# Design review: a nanobody against a putative lipid transfer protein

The target is putative StAR-related lipid transfer protein 10 from Monocercomonoides exilis. The site combines helices and a loop near its N-terminus with neighbouring strands and loops.

Target sequence: MLASKSIKMSKEQVSTFPNADELLDRMRKMSEDESLWKKSKTDSGVDIFEGKVSTKYRQFRGVGYVDQPLATMVSVVKDAEKRKQWNEQMMGNEVVEDISEHVKVIHSKFNGGAASNRDFCVFYTDHLSDTEYIDAQTSIIHEKCPVMKGFVRATCLISGTRMIAESPTRTKVFYLGQVDLGGMVPSFVANIVNMKQPLCIARMRDFAMKDAASSSSVPSSASTSPQEEKQNEEK

Starting nanobody: QVQLQESGGGLVQAGGSLRLSCKASGILLEESTTTWYRQAPGKERELVALIRGEFTTQTVDSVKGRFTISRDNVQNTVYLEMNNLKPEDTAVYYCNAKPFGTDAEYWGQGTQVTVSS

Structure prediction before any mutation:
């Protein structure tokens, strides 16, 4: 056990944030740069990659396809009620600061399974065009997101989802992350977690295909998330 | 053996500039969260700025627009560029590093910054 001296974080407000466009550009480049990744396996129709260079943080990338339009997949990812149905590990996702329509600070809580639960305080940004949806996030310090009991504060160097319209009816999905899980976690446990994270693409796909088969033009009740609701209500 | 060595402190007139350096050995700062703290006489040590990865930098309100944190991966050195210095910036400045994938934490010995009015 390492002995350490720690100083409590200043309670002064931290006022500078990452550059949103640079974070999105980094996410976009990483999603397609094959020199960063080596394929590990294909599971549930998702190609799973790990970082080619060994690092002390976890690196994963998933790549999959969904036979749904981009707009449908964006709804699947951003609608809180839909997200709850396919993202089984998410325990909470709260906007702590709403900086602009597409830039937020978010406190995310995740079930750790066999390991302790994790939380993240992240700077989040997204962008949507006719052919691409992309989001990216990176951990920051924020006074409204202090370390909390019952959770290990993890560090996200970068993570996000990128979706590209391959055709009017087919979407390519990337999900990737570079994450320091925090705490004392044996590397073999951390590696197992890395292999399972990209499978969220399969859960998104399965939900989207089921939702599309049962959906009509009539929206279901409670179809918006706090994030999704804020974006929809920022008129 | 992990070591953090601060340098670049000194005496400067109000409105002046200094650049602090934190050179590391035994760990890579590009694989760490690196934070500058300062401690003024009679006060608790407080966070000033941090850098993590390529895109994450943060500063506290009291130094916003005046201080910039950066990293040179070749030299394994983190910098704090301090401009428009004020007497209230007078403190011992400490470098802190927390390498990814561990719960380890390392401190430098500190470098004095004194800003005269």

Numbering runs sequentially along each chain, not by an antibody scheme. All structures and binding outcomes are computed estimates, and none has been measured. Each round makes swaps in the template, the best design so far.

## Round 1: T34M/T59A/F100Y/E105D

Relative to the starting template, T34M/T59A/F100Y/E105D strengthens the predicted association. In CDR3, Tyr100 keeps phenylalanine's packing against target Tyr57, Leu157 and Asp180 while adding a hydroxyl. In CDR2, Ala59 loses threonine's hydrogen bonds to target Ser15 and Thr16. Position 34 in CDR1 stays out of steady contact, and Asp105 now grazes target Ser4.

Elsewhere, binder Glu44 gains a salt bridge to target Lys8, and binder Thr56 and Asp61 gain hydrogen bonds to the target backbone. No single swap can be credited, and all four enter the template.

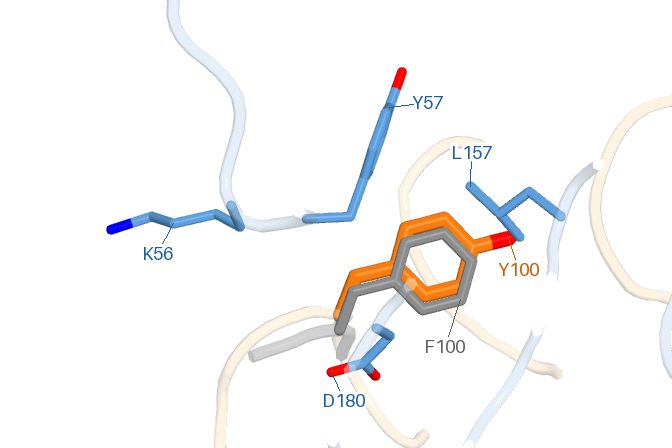
F100Y beside target Tyr57, Leu157 and Asp180, with the old side chain gray, the new one orange and target residues blue. Throughout, dashed lines are the polar contacts of just the one model drawn; the text goes by what most predictions agree on, which may be fewer bonds.

## Round 2: Y100Q

Once Y100Q is in the sequence, predicted affinity is far lower. Gln100 hydrogen-bonds to target Tyr57 and reaches target Lys56, but no longer rests on target Leu157. Binder Lys64 also loses its hydrogen bond to target Ser15. A flexible amide probably cannot replace the ring's broad hydrophobic surface, and Tyr100 stays.

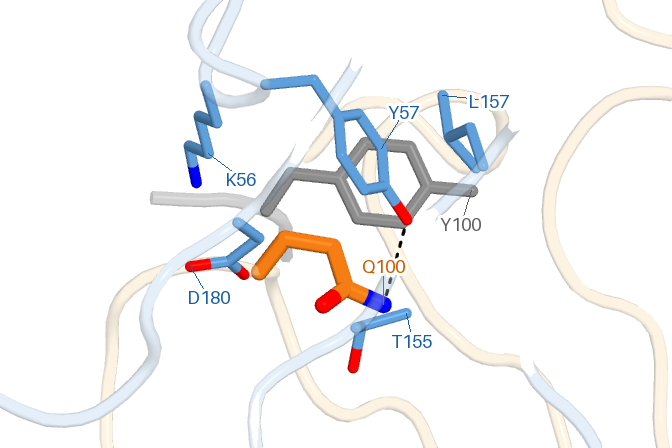
Y100Q beside target Lys56, Tyr57, Leu157 and Asp180.

## Round 3: R52V/E54A/Q58Y/D103L

According to the prediction, the R52V/E54A/Q58Y/D103L variant binds far worse than the template. Beforehand, Arg52 and Gln58 hydrogen-bond to the target backbone, Glu54 pairs with target Arg26, and Asp103 lies against target Gly183 and Met184. Losing this polar chemistry may be responsible, but the variant cannot be placed reliably and is dropped.

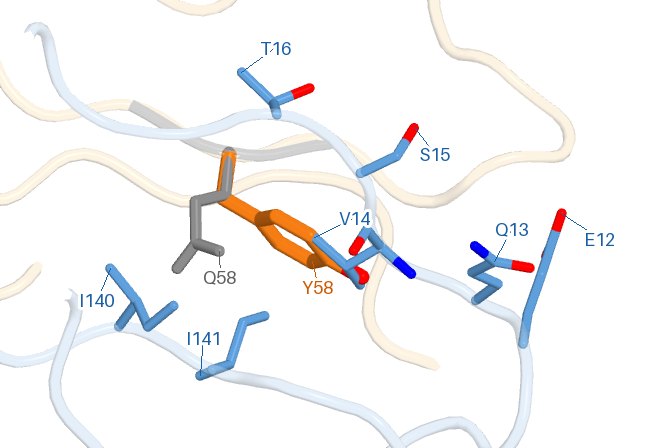
Q58Y laid onto the template's pose, near target Val14, Thr16, Ile140 and Ile141.

## Round 4: E54Y/G101K

For the E54Y/G101K variant, modelled affinity falls sharply. Tyr54 removes the charge facing target Arg26, while Lys101 adds bulk where glycine's backbone hydrogen-bonds to target Asp180. Either could matter, and no dependable pose emerges to distinguish them. The template stands.

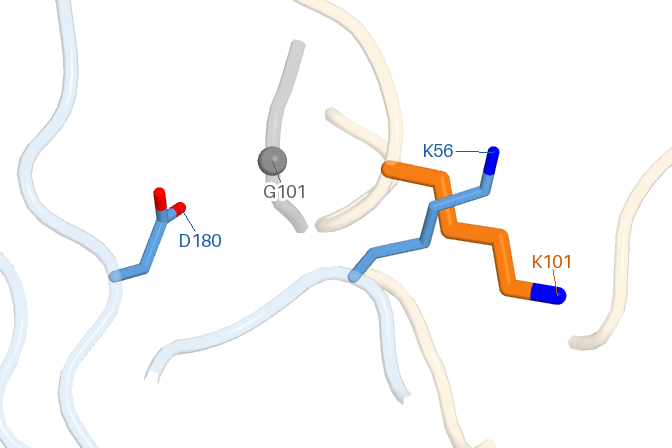
G101K laid onto the template's pose, near target Lys56 and Asp180.

## Round 5: K98R

In the presence of K98R, predicted binding appears enhanced. Lys98 in CDR3 has no lasting target contact, whereas arginine, equally charged but broader, brushes target Ile7. Binder Phe55 gains packing against target Thr138, while framework Glu44, Arg45 and Trp107 lose packing around target Ile7 and Lys8. So light a touch hardly explains the gain, which may be indirect. Arg98 joins the template.

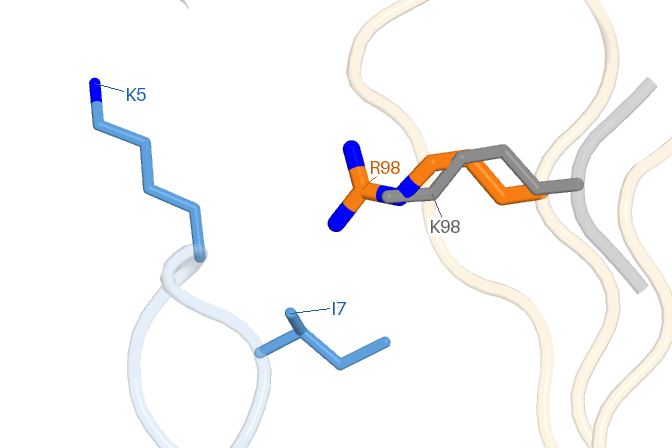
K98R near target Lys5 and Ile7.

## Round 6: T56F/T57L/N96I/G101Q

Relative to the template, T56F/T57L/N96I/G101Q weakens the modelled association. The nanobody sits differently. Phe56 trades a hydrogen bond to the backbone of target Ser139 for packing against target Leu23, Arg26, Thr138 and Ile158, the patch that binder Phe55 occupies in the template. Position 57 moves from target Thr16 to Glu12, Ile96 loses a faint contact, and Gln101 adds a hydrogen bond to the backbone of target Lys56. The added bulk may force the shift, and none of the swaps is kept.

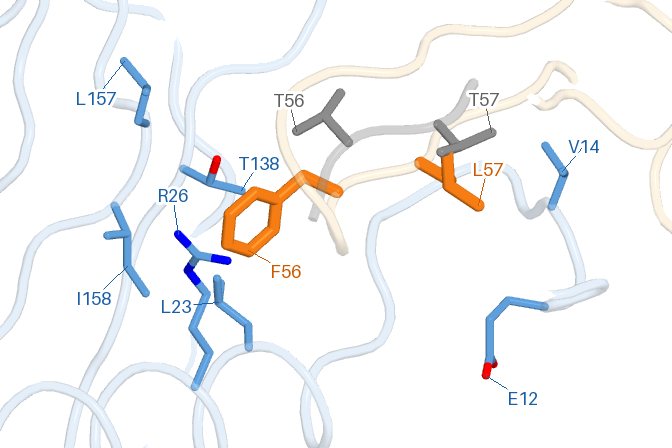
T56F/T57L near target Glu12, Leu23, Arg26 and Thr138.

## Round 7: E54D/T57I/Q58N/Y100F

With E54D/T57I/Q58N/Y100F in the sequence, expected affinity is much lower. Template Gln58 packs among target Val14, Thr16, Ile140 and Ile141 and hydrogen-bonds to the backbone there. Shorter asparagine may not reach, and Asp54 may likewise fall short of target Arg26. Without a trustworthy pose this remains conjecture, and the template is unchanged.

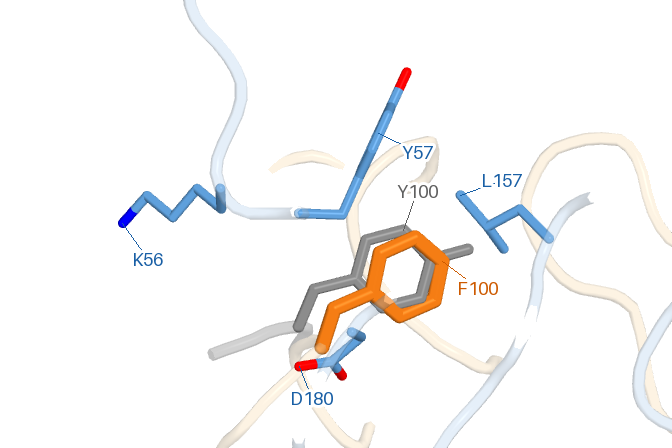
Y100F laid onto the template's pose, near target Tyr57, Leu157 and Asp180.

## Round 8: F55L/T56V

The F55L/T56V variant is predicted to bind better than the template. Leu55 keeps the ring's contacts with target Leu23, Arg26 and Ile158 but leaves target Thr138 to Val56, which gives up threonine's hydrogen bond to target Ser139. Binder Asp103 gains a hydrogen bond to the backbone of target Gly183. Two modest aliphatic side chains may fit this largely nonpolar patch more comfortably. They enter the template together.

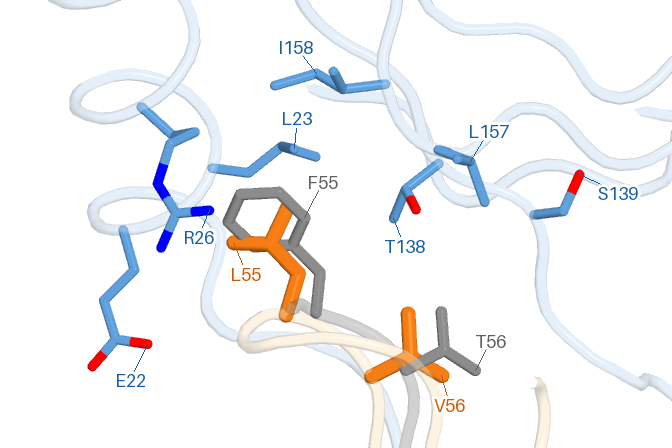
F55L/T56V beside target Leu23, Arg26, Thr138 and Ile158.

## Round 9: V56T/Y100F

For the V56T/Y100F variant, computed affinity falls steeply. Thr56 hydrogen-bonds to target Thr138 where valine packs, and Phe100 retains tyrosine's contacts with target Tyr57 and Leu157. Elsewhere, binder Arg52 loses contact with target Leu157, and binder Gln58 its hydrogen bond to target Thr16. The local changes seem small for such a loss, and neither swap is isolated. Both are discarded.

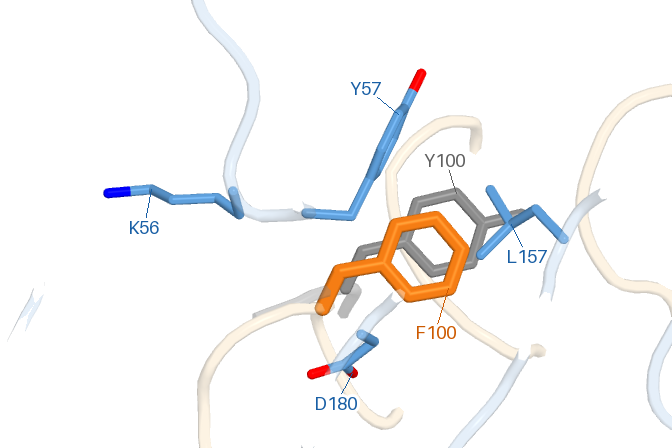
Y100F beside target Tyr57, Leu157 and Asp180.

## Round 10: D103E

In the presence of D103E, modelled binding appears essentially unaffected. The longer acid still lies against target Gly183, but adds packing against target Met184 and moves its hydrogen bond to that residue's backbone. This loop seems to accept either length. The template keeps Asp103.

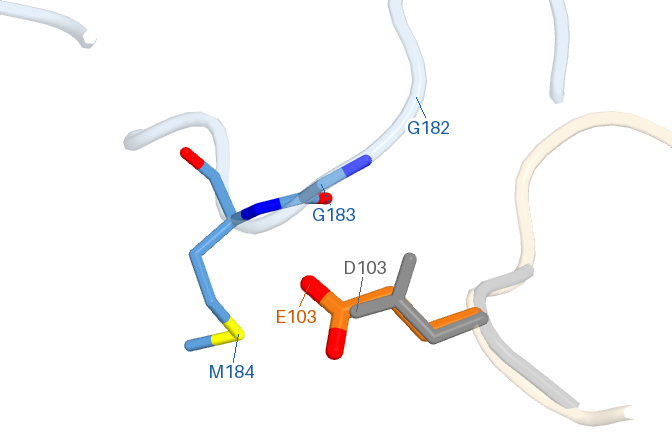
D103E beside target Gly182, Gly183 and Met184.

## Round 11: L55V/Y100M/G101S/D105R

Incorporating L55V/Y100M/G101S/D105R is expected to reduce affinity greatly. The swaps shorten the side chain against target Leu23, remove the ring against target Tyr57, enlarge the glycine at target Asp180 and reverse a charge near target Ser4. Lost packing is a plausible cause, but the variant's placement is uncertain. It is set aside.

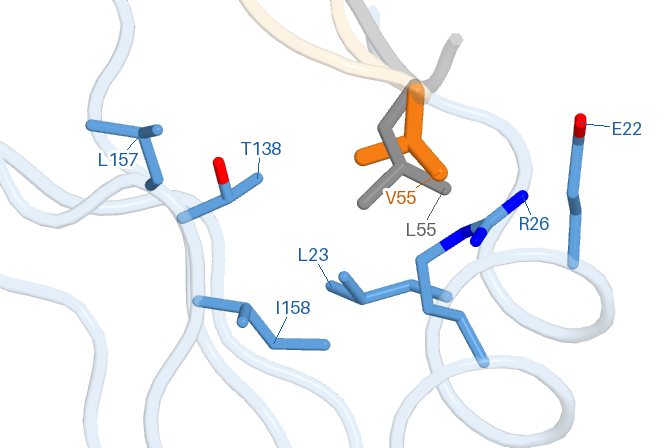
L55V near target Leu23, Arg26 and Ile158.

## Round 12: E54Y

Relative to the template, E54Y greatly weakens the predicted association. Glu54 by now only skims target Arg26, and tyrosine finds no steady partner. These contacts do not explain the size of the loss, although the acid's attraction to the arginine may matter even without a close salt bridge. Glu54 stays.

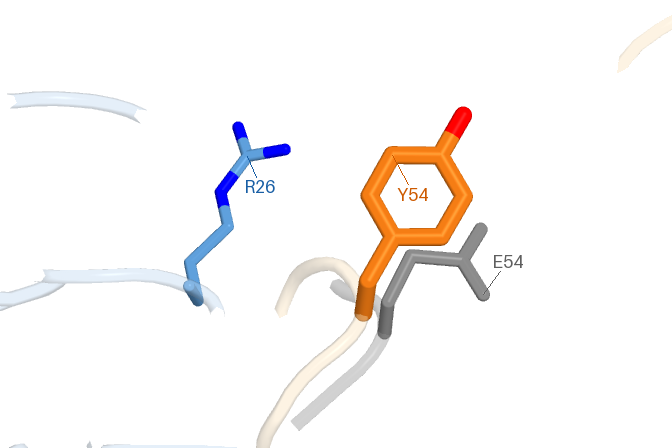
E54Y near target Arg26.

## Round 13: T57Y/R98K/Y100V/D105Y

Once T57Y/R98K/Y100V/D105Y is in place, computed affinity is far lower. Val100 lacks the ring that meets target Tyr57 and Leu157, Lys98 reverses round 5, and bulky tyrosines replace residues lightly touching target Thr16 and Ser4. No credible pose helps apportion the loss, and the template stands.

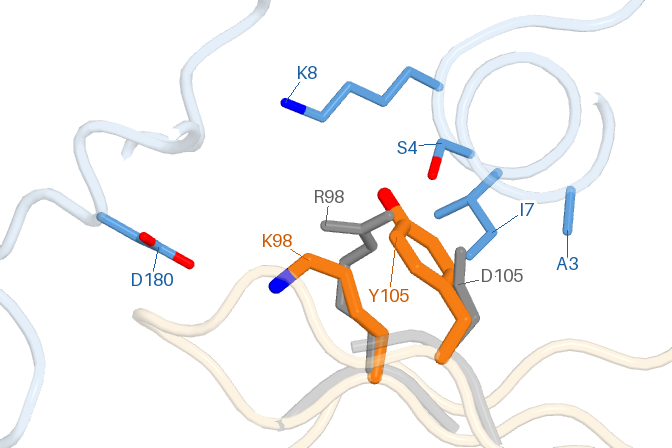
R98K/D105Y laid onto the template's pose, near target Ser4, Ile7 and Lys8.

## Round 14: L50N/R98G/D103T/D105S

According to the prediction, the L50N/R98G/D103T/D105S variant binds much worse than the template. Leu50 packs against target Ile141, which polar asparagine scarcely reaches. Thr103 stays on its target loop without aspartate's hydrogen bond, while Gly98 and Ser105 only graze the target's N-terminus. Binder Arg52 also loses its packing against target Thr155 and Leu157. Looser CDR2 packing may contribute, and no swap is retained.

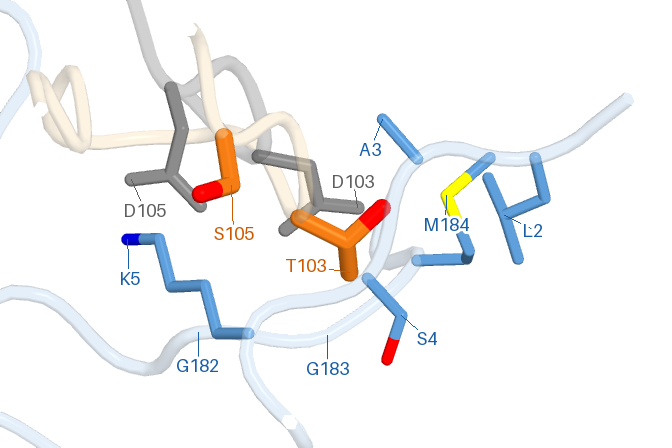
D103T/D105S near target Ser4, Lys5, Gly183 and Met184.

## The resulting design: T34M/F55L/T56V/T59A/K98R/F100Y/E105D

The best design is the template from round 8. It is predicted to bind far better than the start, with a confidently modelled interface.

Final sequence: QVQLQESGGGLVQAGGSLRLSCKASGILLEESTMTWYRQAPGKERELVALIRGELVTQAVDSVKGRFTISRDNVQNTVYLEMNNLKPEDTAVYYCNARPYGTDADYWGQGTQVTVSS

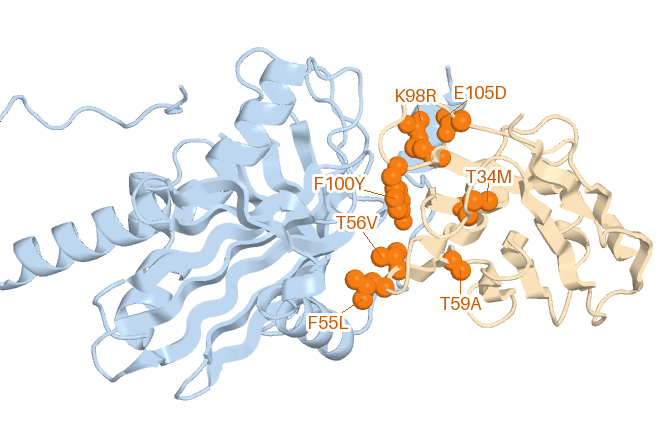
The final complex, with the target pale blue, the binder pale orange and side chains that differ from the start as orange spheres.

## What this target wants

In CDR2, the predictions favor aliphatic side chains: Leu50 against target Ile141, and the Leu55 and Val56 pair across target Leu23, Thr138 and Ile158. They also favor keeping the long, polar Arg52 and Gln58, which reach the target backbone, though these residues change only in combinations. Glutamate is preferred to tyrosine at 54, near target Arg26.

In CDR3, they favor Tyr100 against target Tyr57 and Leu157, arginine over lysine at 98, either acid at 103 and, less certainly, glycine at 101. Framework Asp61, Ser62 and Lys64 hydrogen-bond along the target loop from Glu12 to Ser15, but are never varied.

The predictions argue against nonaromatic residues at 100 and, more tentatively, against extra bulk at 56, 57 or 101. A new hydrogen bond is no assurance of better predicted binding, particularly when it comes at the cost of packing.